Mutational analysis of an antibody Fv designed against the RimO TRAM domain

Target sequence: QNRIGKIYPCVVDEVLDDGAIVRRLQDAPEIDEVVYVETKDLKLGQFGKVRVDSFYELDMSGTWVD

Starting Fv: VH: QVQLQESGPGLVKPSETLSLTCTVSGGSIIGGGHRWGWIRQPPGKGLEWIGSISSTGNTKYNPSLKSRVTISVDTSKNQFSLKMNSMTAADTAVYYCARLFYVVSKSGSYKPTEALDYWGQGTLVTVSS VL: QSALTQPPSVSGAPGQRVAISCTGSSANIEDGYSVHWYQQLPRTAPKLLIYGANKRFSGVPDRFSGSQSGTSASLVITGLQPEDEADYFCQSTDHSLNANVFGTGTKVTVL

In silico complex, binder last:
Amino acid sequence: QNRIGKIYPCVVDEVLDDGAIVRRLQDAPEIDEVVYVETKDLKLGQFGKVRVDSFYELDMSGTWVD
Amino acid sequence: QVQLQESGPGLVKPSETLSLTCTVSGGSIIGGGHRWGWIRQPPGKGLEWIGSISSTGNTKYNPSLKSRVTISVDTSKNQFSLKMNSMTAADTAVYYCARLFYVVSKSGSYKPTEALDYWGQGTLVTVSS
Amino acid sequence: QSALTQPPSVSGAPGQRVAISCTGSSANIEDGYSVHWYQQLPRTAPKLLIYGANKRFSGVPDRFSGSQSGTSASLVITGLQPEDEADYFCQSTDHSLNANVFGTGTKVTVL
Repeated sequence: QNRIGKIYPCVVDEVLDDGAIVRRLQDAPEIDEVVYVETKDLKLGQFGKVRVDSFYELDMSGTWVD
Repeated sequence: QVQLQESGPGLVKPSETLSLTCTVSGGSIIGGGHRWGWIRQPPGKGLEWIGSISSTGNTKYNPSLKSRVTISVDTSKNQFSLKMNSMTAADTAVYYCARLFYVVSKSGSYKPTEALDYWGQGTLVTVSS
Repeated sequence: QSALTQPPSVSGAPGQRVAISCTGSSANIEDGYSVHWYQQLPRTAPKLLIYGANKRFSGVPDRFSGSQSGTSASLVITGLQPEDEADYFCQSTDHSLNANVFGTGTKVTVL
């Protein structure tokens, strides 16, 4: 359950002003378990990878990895 | 366990520049999941947000202070810093550094906010002639 | 608006319930922009108490709870204890200013 430092394949689910919301591709179907990345210029539906840097219960954020 | 410690002078003359450094231990400043911030508190008063920086150098500042403030990061030293120009007596305060993490909620679209999970113990900066 | 509004003080006897309001605007507290709460004991740094409107940070007793509706948030302490005597601050992220904003602070006094 410690997800800190792990890299997951993901897809961009929503583009925001200063970052994006991504979903990990291999997760079981869980509602609103997303990862925030502070990365500009991502596109809706773009595939990539995310490293999880912060995890508090359902609140995850991390680093987009090409 | 992540710990933050402020360092710098406790006394600054009017019109001069404050320079503070925050040293992070027990964890790395590198990564996109956190920001690194500065907050101040005048004696007997409330908390005032100053600004923050990401590990890649992206800054956000309190608009009322932006013209006088520069925040920087040195990932090789695991440190981030605050410079504030043109100090006056009104800038006398305890200065804190802190780590920010994102809290994301959904109402229509996703809404990220920032919370401060680790704080330094603070350093008093007095502006006096 | 550069600060969220809180009452300057509230008080209660041990065992009682106190509530602290935090009032902002559509730019910083409206639906979806979570409010966070900090406890500051005398002469110490603030510590995170509640995040995401209603989630207790690690080690926070369940007598602390939070809620949020409209442009307001509330922190409730039930079963008030002497060690709860402190200053409490709310905080949000203001999306119009792209900046964090703290409340004005509330002193809780235990009678």

The target was the TRAM domain of the ribosomal protein uS12 methylthiotransferase RimO from Leptospira biflexa serovar Patoc. The site lay mostly on strands and combined acidic target residues (E14, D18, E38, D53, D59) with aliphatic and aromatic ones (L16, I21, V34, Y36, Y56). All structures and outcomes were computed rather than measured, and real binding may differ.

Binder residues are labelled heavy or light and numbered sequentially along each chain. Each trial was built on, and compared with, the best design so far, termed the parent.

Trial 1. The variant with heavy G31A, F101P, Y102E and S109A was predicted to perform far worse against the target than the parent. Heavy F101 had rested against target Y56, while heavy Y102 had contacted target Y36 and S61 and hydrogen-bonded to target E38. The variant could not be placed reliably. Losing two rings and introducing a carboxylate near target E38 were plausible causes.

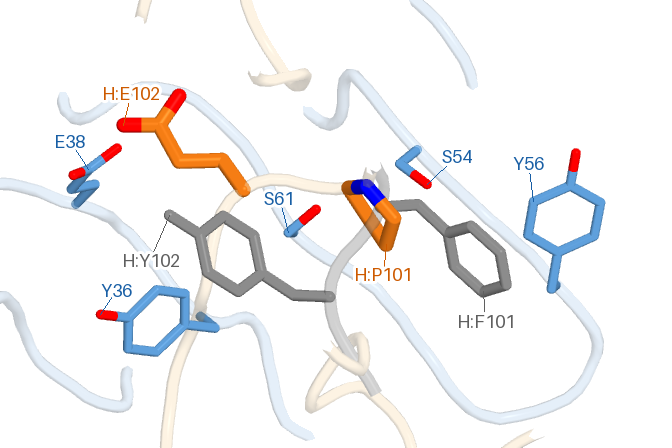
Heavy Y102E and F101P overlaid on the parent's pose near target Y36, E38 and Y56, with old side chains gray, new ones orange and target residues blue. Throughout, dashed lines are the polar contacts of just the one model drawn; the text goes by what most predictions agree on, which may be fewer bonds.

Trial 2. Heavy G33S, K60S and P112L with light Y51I were a predicted loss for binding. Heavy S33 hydrogen-bonded to target D53 and S61, but neighbouring heavy G32 lost its backbone bonds to target D53 and T63. The salt bridge from heavy K60 to target D18 also disappeared, whereas heavy L112 and light I51 kept their predecessors' partners. The losses apparently outweighed the new contacts.

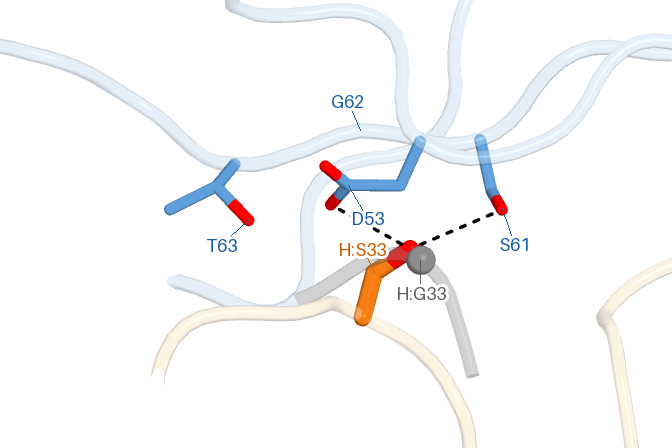
Heavy G33S beside target D53, S61, G62 and T63.

Trial 3. Heavy G32Y, S54Y and D117F seemed to hurt modelled binding severely. In the parent, the heavy G32 backbone had bonded to target D53 and T63, heavy S54 had grazed target E38, and heavy D117 had hydrogen-bonded to target Y56. No dependable complex emerged, possibly because a ring in place of glycine obstructed the close approach of CDR-H1.

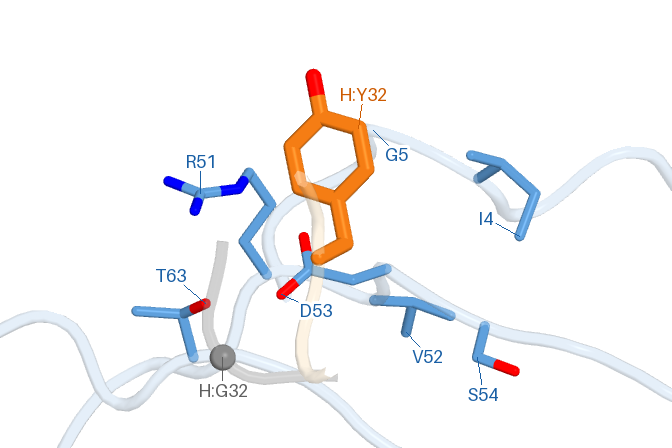
Heavy G32Y overlaid on the parent's pose near target R51, D53, S54 and T63.

Trial 4. Checked in silico, heavy G32M and S109N with light K55F looked like a major downgrade. The binding geometry became uncertain. Methionine added bulk where glycine had approached the target strands, and phenylalanine could not reproduce the salt bridge from light K55 to target D59. Either change could have contributed.

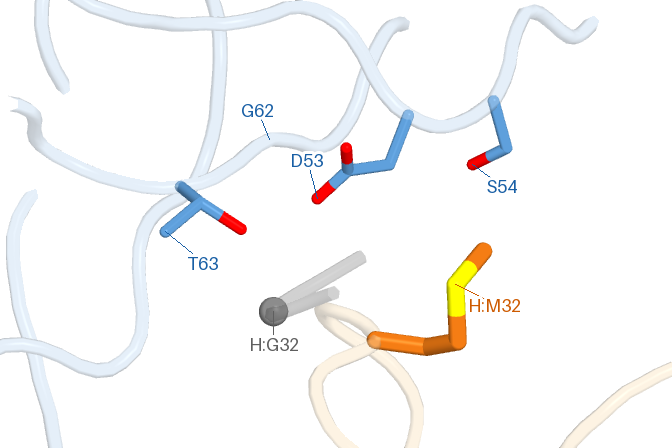
Heavy G32M with target D53, S54, G62 and T63.

Trial 5. In predicted binding, the heavy I29V, G31E and G32L variant was greatly impaired. Heavy I29 had made no steady contact, and heavy G31 had only skimmed target R51, D53 and T63. The new contacts could not be determined, but another large loss involving heavy G32 suggested that its backbone bonding left little room for a side chain.

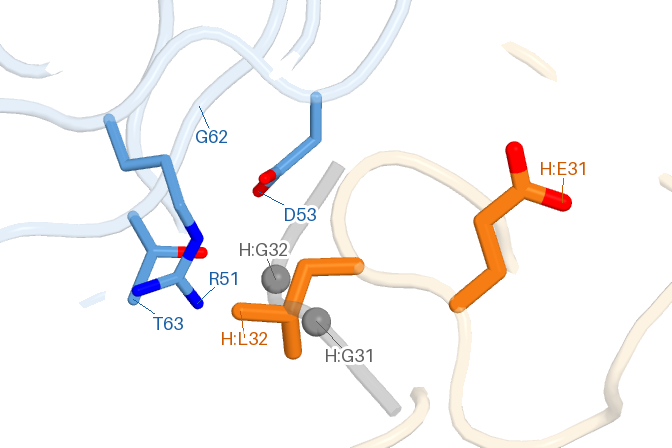
Heavy G32L and G31E near target R51, D53 and T63.

Trial 6. The heavy V104I, P112V and D117F variant was predicted to perform better than the parent, and replaced it. Heavy I104 kept the backbone bond to target D59 and the contact with target Y36, while exchanging target I21 for V34. Heavy V112 retained target Y36 but not L16. Heavy F117 gave up a hydrogen bond to target Y56 yet still lay against it. Elsewhere, heavy H34 gained a hydrogen bond to target S54. A better nonpolar fit around the two target tyrosines was plausible, although no mutation was isolated.

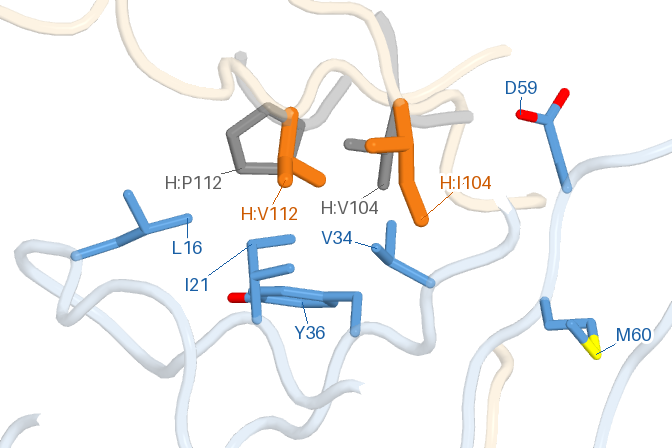
Heavy V104I and P112V among target L16, I21, V34, Y36 and D59.

Trial 7. Heavy H34F and F117D amounted to a loss for computed binding. Heavy F34 still touched target S54 but could not hydrogen-bond to it as histidine had. The restored heavy D117 regained its hydrogen bond to target Y56, but neither it nor light Y51 packed against that ring. This was consistent with target Y56 favoring aromatic neighbours, though heavy H34F may have shared the cost.

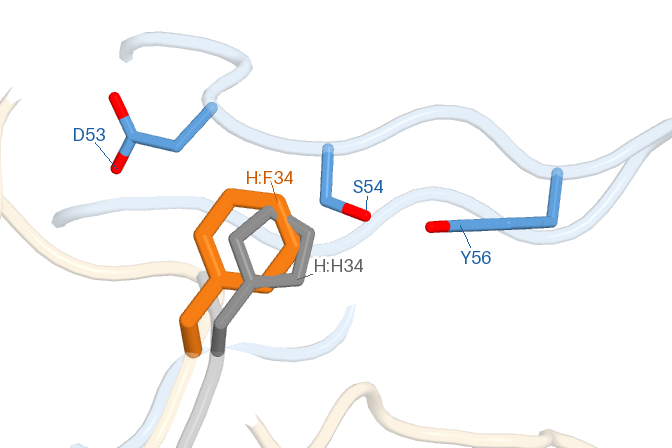
Heavy H34F beside target D53, S54 and Y56.

Trial 8. Heavy I104S with light S58Y appeared to damage predicted binding badly. Heavy I104 had covered target V34 and Y36, whereas light S58 had scarcely reached target Y56. The variant had no well-defined placement. A small polar serine probably suited that hydrophobic patch poorly, although crowding by the new tyrosine could not be excluded.

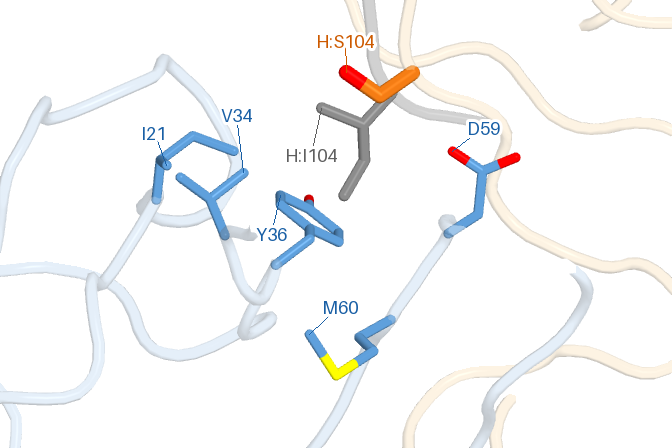
Heavy I104S overlaid on the parent's pose near target I21, V34, Y36 and D59.

Trial 9. Heavy S54K with light K55R looked like a downgrade in silico. Two marginal contacts in the parent became salt bridges, heavy K54 with target E38 and light R55 with target D59. Heavy K60 also paired with target E38, while heavy Y102 stopped packing against it. These contacts did not readily explain the decline.

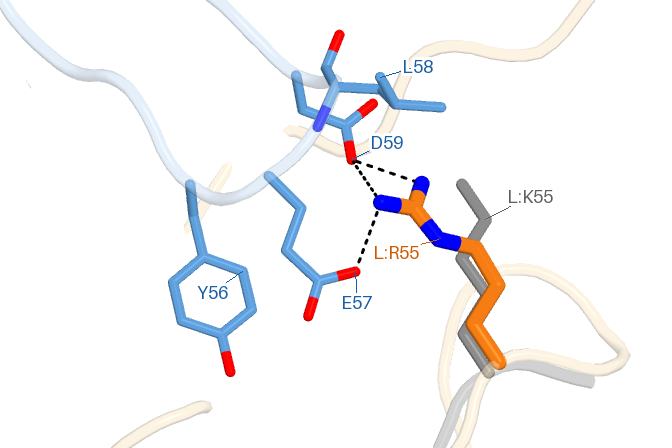
Light K55R with target Y56, E57, L58 and D59.

Trial 10. Predicted binding was improved in the variant with heavy S54N and light K55R, which became the parent. Light R55 again bridged to target D59, and heavy N54 both hydrogen-bonded to and packed against target E38. Only heavy position 54 differed from trial 9, so asparagine was favored over lysine there. Target E38, paired with heavy R35 in the starting design, may have accommodated a compact neutral donor more easily than another long cation.

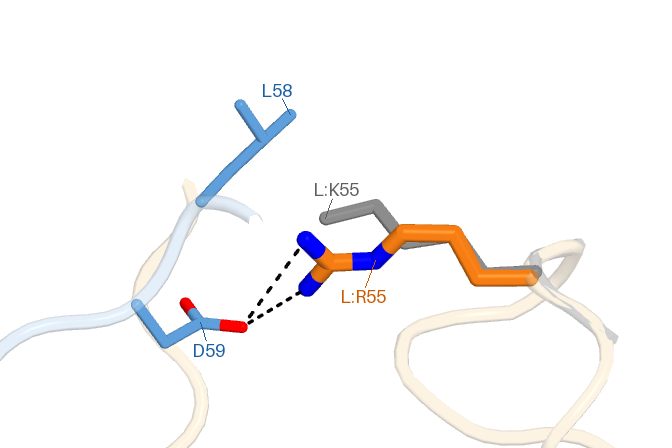
Light K55R beside target L58 and D59.

Trial 11. The variant with heavy F101I and F117S and light Y51E was computed to perform worse than the parent. All three original rings had lain against target Y56. Heavy I101 preserved contact, heavy S117 lost it, and light E51 gave up a hydrogen bond to target E57 while sitting near the like charge of target D59. Reduced packing and repulsion probably both contributed.

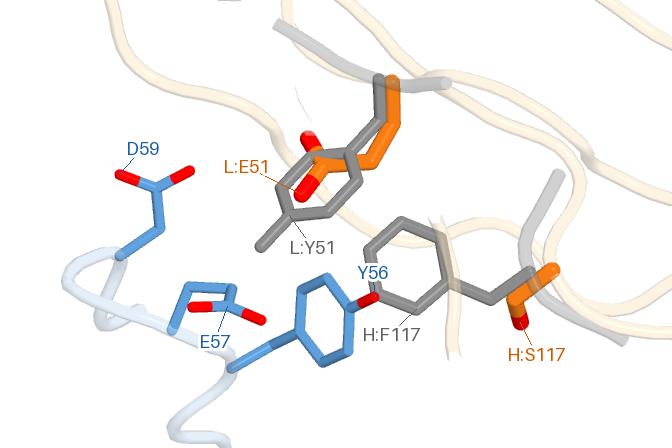
Light Y51E and heavy F117S near target Y56, E57 and D59.

Trial 12. Heavy K60E, V103E and Y110R with light R55S were a large predicted loss for binding. The salt bridges from heavy K60 to target D18 and from light R55 to target D59 vanished, and the new glutamates lay beside those same aspartates. Heavy R110 kept the packing against target E14, I21 and V34 and paired with target D32, but lost the backbone bond to target E14. Added negative charge facing an acidic surface was the likeliest explanation.

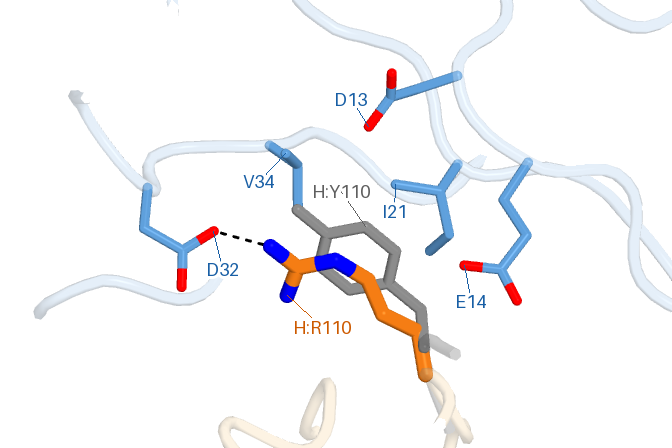
Heavy Y110R among target E14, I21, D32 and V34.

Trial 13. Heavy G32L and H34Y seemed to weaken modelled binding sharply. Heavy L32 only brushed target D53, to which glycine had formed a backbone bond, and heavy G33 lost its bond to target S61. Heavy Y34 touched target S54 without the former hydrogen bond. As in earlier replacements of heavy G32, added bulk may have displaced the loop.

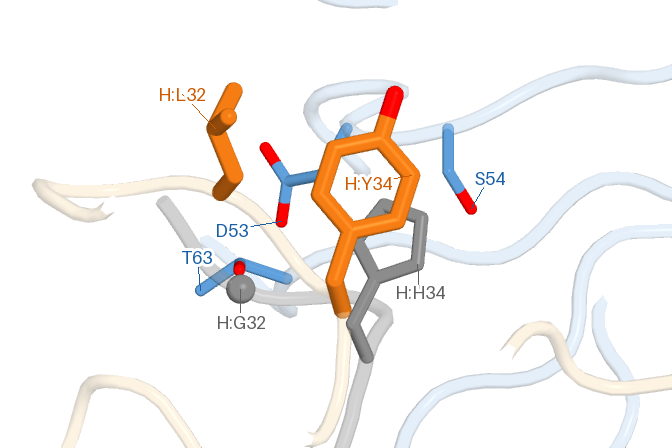
Heavy H34Y and G32L with target D53, S54 and T63.

Trial 14. In silico, heavy G32D with light F57W and S58A looked like a substantial downgrade. Light W57 preserved packing against target Y56, and light A58 gave up only a slight contact. Heavy D32, however, lost the backbone bond to target D53, and heavy N54 disengaged from target E38. Aspartate probably brought both unwelcome bulk and a charge opposed by target D53.

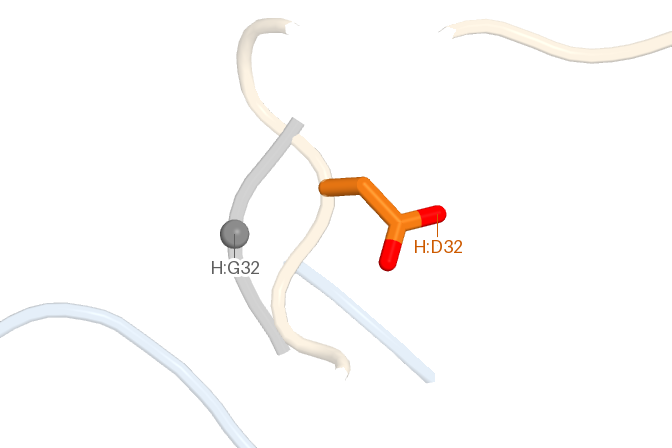
Heavy G32D, with the parent overlaid on the new pose and no target residue near enough to draw.

Trial 15. Expected binding was severely impaired in the variant with heavy H34R and F117N and light Y51F. In the parent, heavy H34 had hydrogen-bonded to target S54, heavy F117 had flanked target Y56, and light Y51 had hydrogen-bonded to target E57. All three side chains changed together, and without a trustworthy structure the cause remained unresolved.

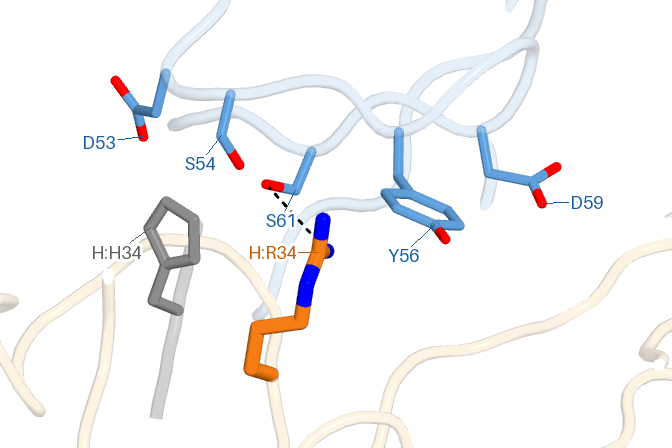
Heavy H34R near target D53, S54, Y56 and D59.

Trial 16. The variant with heavy G33E, S109I and Y110K and light R55W was predicted to perform far worse than the parent. Its orientation on the target was uncertain. The mutations put an acid where heavy G33 had bonded to target S61, removed the ring covering target I21 and V34, and eliminated the charge paired with target D59. Any of these could have mattered.

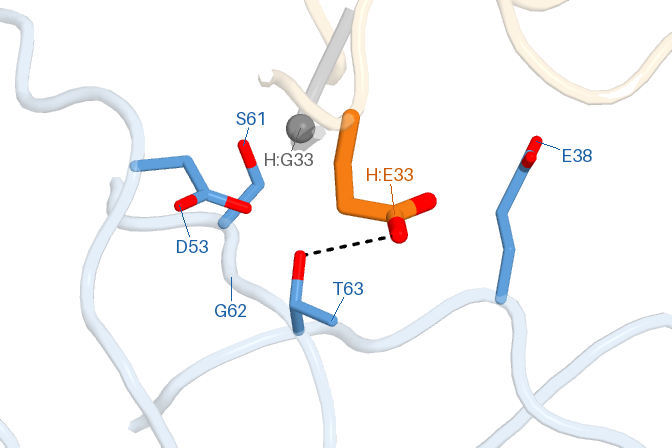
Heavy G33E with target E38, D53, S61 and T63.

Trial 17. Heavy H34Y, T56K, Y102V and E114Y were a predicted gain for binding and were retained. Heavy V102 kept contact with target Y36 but relinquished target E38 and S61. Heavy Y114 supplied a hydrogen bond to target E38 from a previously unengaged position, and heavy K56 just reached target T63. Heavy Y34 packed against target S54, to which the heavy G32 backbone now bonded instead of target D53. The more positive net charge may have helped, but contributions were not separable. The presence of heavy H34Y here pointed to heavy G32L as the likelier liability in trial 13.

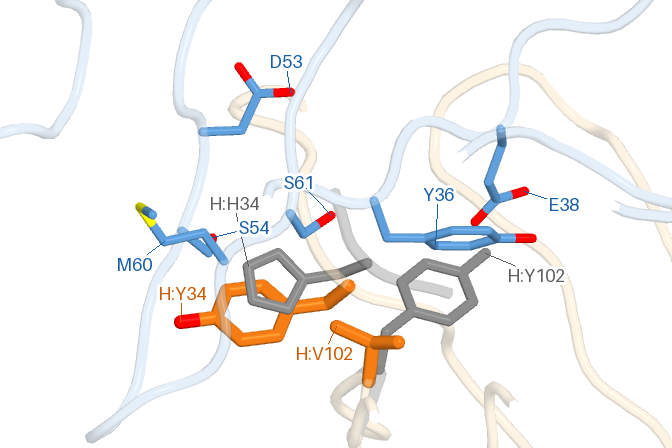
Heavy Y102V and H34Y among target Y36, E38, S54 and S61.

The trial 17 design was the best overall, with a confidently modelled interface and far better predicted binding than the start. It carried heavy H34Y, S54N, T56K, Y102V, V104I, P112V, E114Y and D117F, together with light K55R.

Final Fv: VH: QVQLQESGPGLVKPSETLSLTCTVSGGSIIGGGYRWGWIRQPPGKGLEWIGSINSKGNTKYNPSLKSRVTISVDTSKNQFSLKMNSMTAADTAVYYCARLFVVISKSGSYKVTYALFYWGQGTLVTVSS VL: QSALTQPPSVSGAPGQRVAISCTGSSANIEDGYSVHWYQQLPRTAPKLLIYGANRRFSGVPDRFSGSQSGTSASLVITGLQPEDEADYFCQSTDHSLNANVFGTGTKVTVL

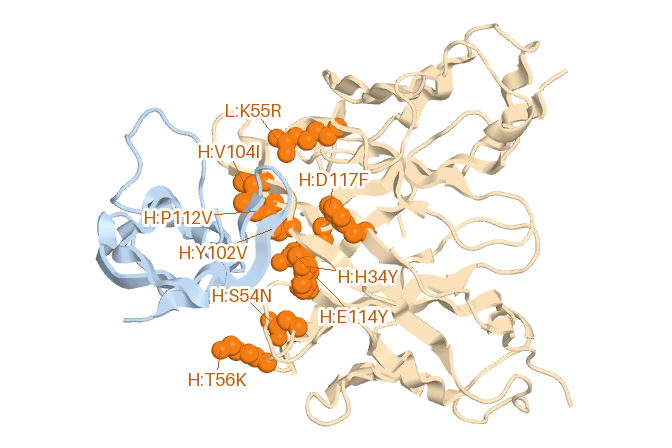
The final complex, with the target pale blue, the binder pale orange and side chains differing from the start shown as orange spheres.

Overall, the predictions favored glycine at heavy 32 and 33, whose backbones bonded to target S54 and S61. They favored aromatic rings around target Y56, supplied by heavy F101 and F117 and light Y51 and F57. Branched aliphatic residues at heavy 102, 104 and 112 suited the patch around target Y36, while heavy Y110 covered target I21 and V34 and hydrogen-bonded to target E14, R23 and D32.

The target's acids were best met by cations and neutral donors: heavy K60 for target D18, light R55 for target D59, and heavy R35, N54 and Y114 for target E38. The predictions disfavored lysine relative to asparagine at heavy 54. With the caution that mutations were always tested in groups, they also argued against any side chain at heavy 32, serine at heavy 104, stripping the rings around target Y56, and placing carboxylates opposite the target's own.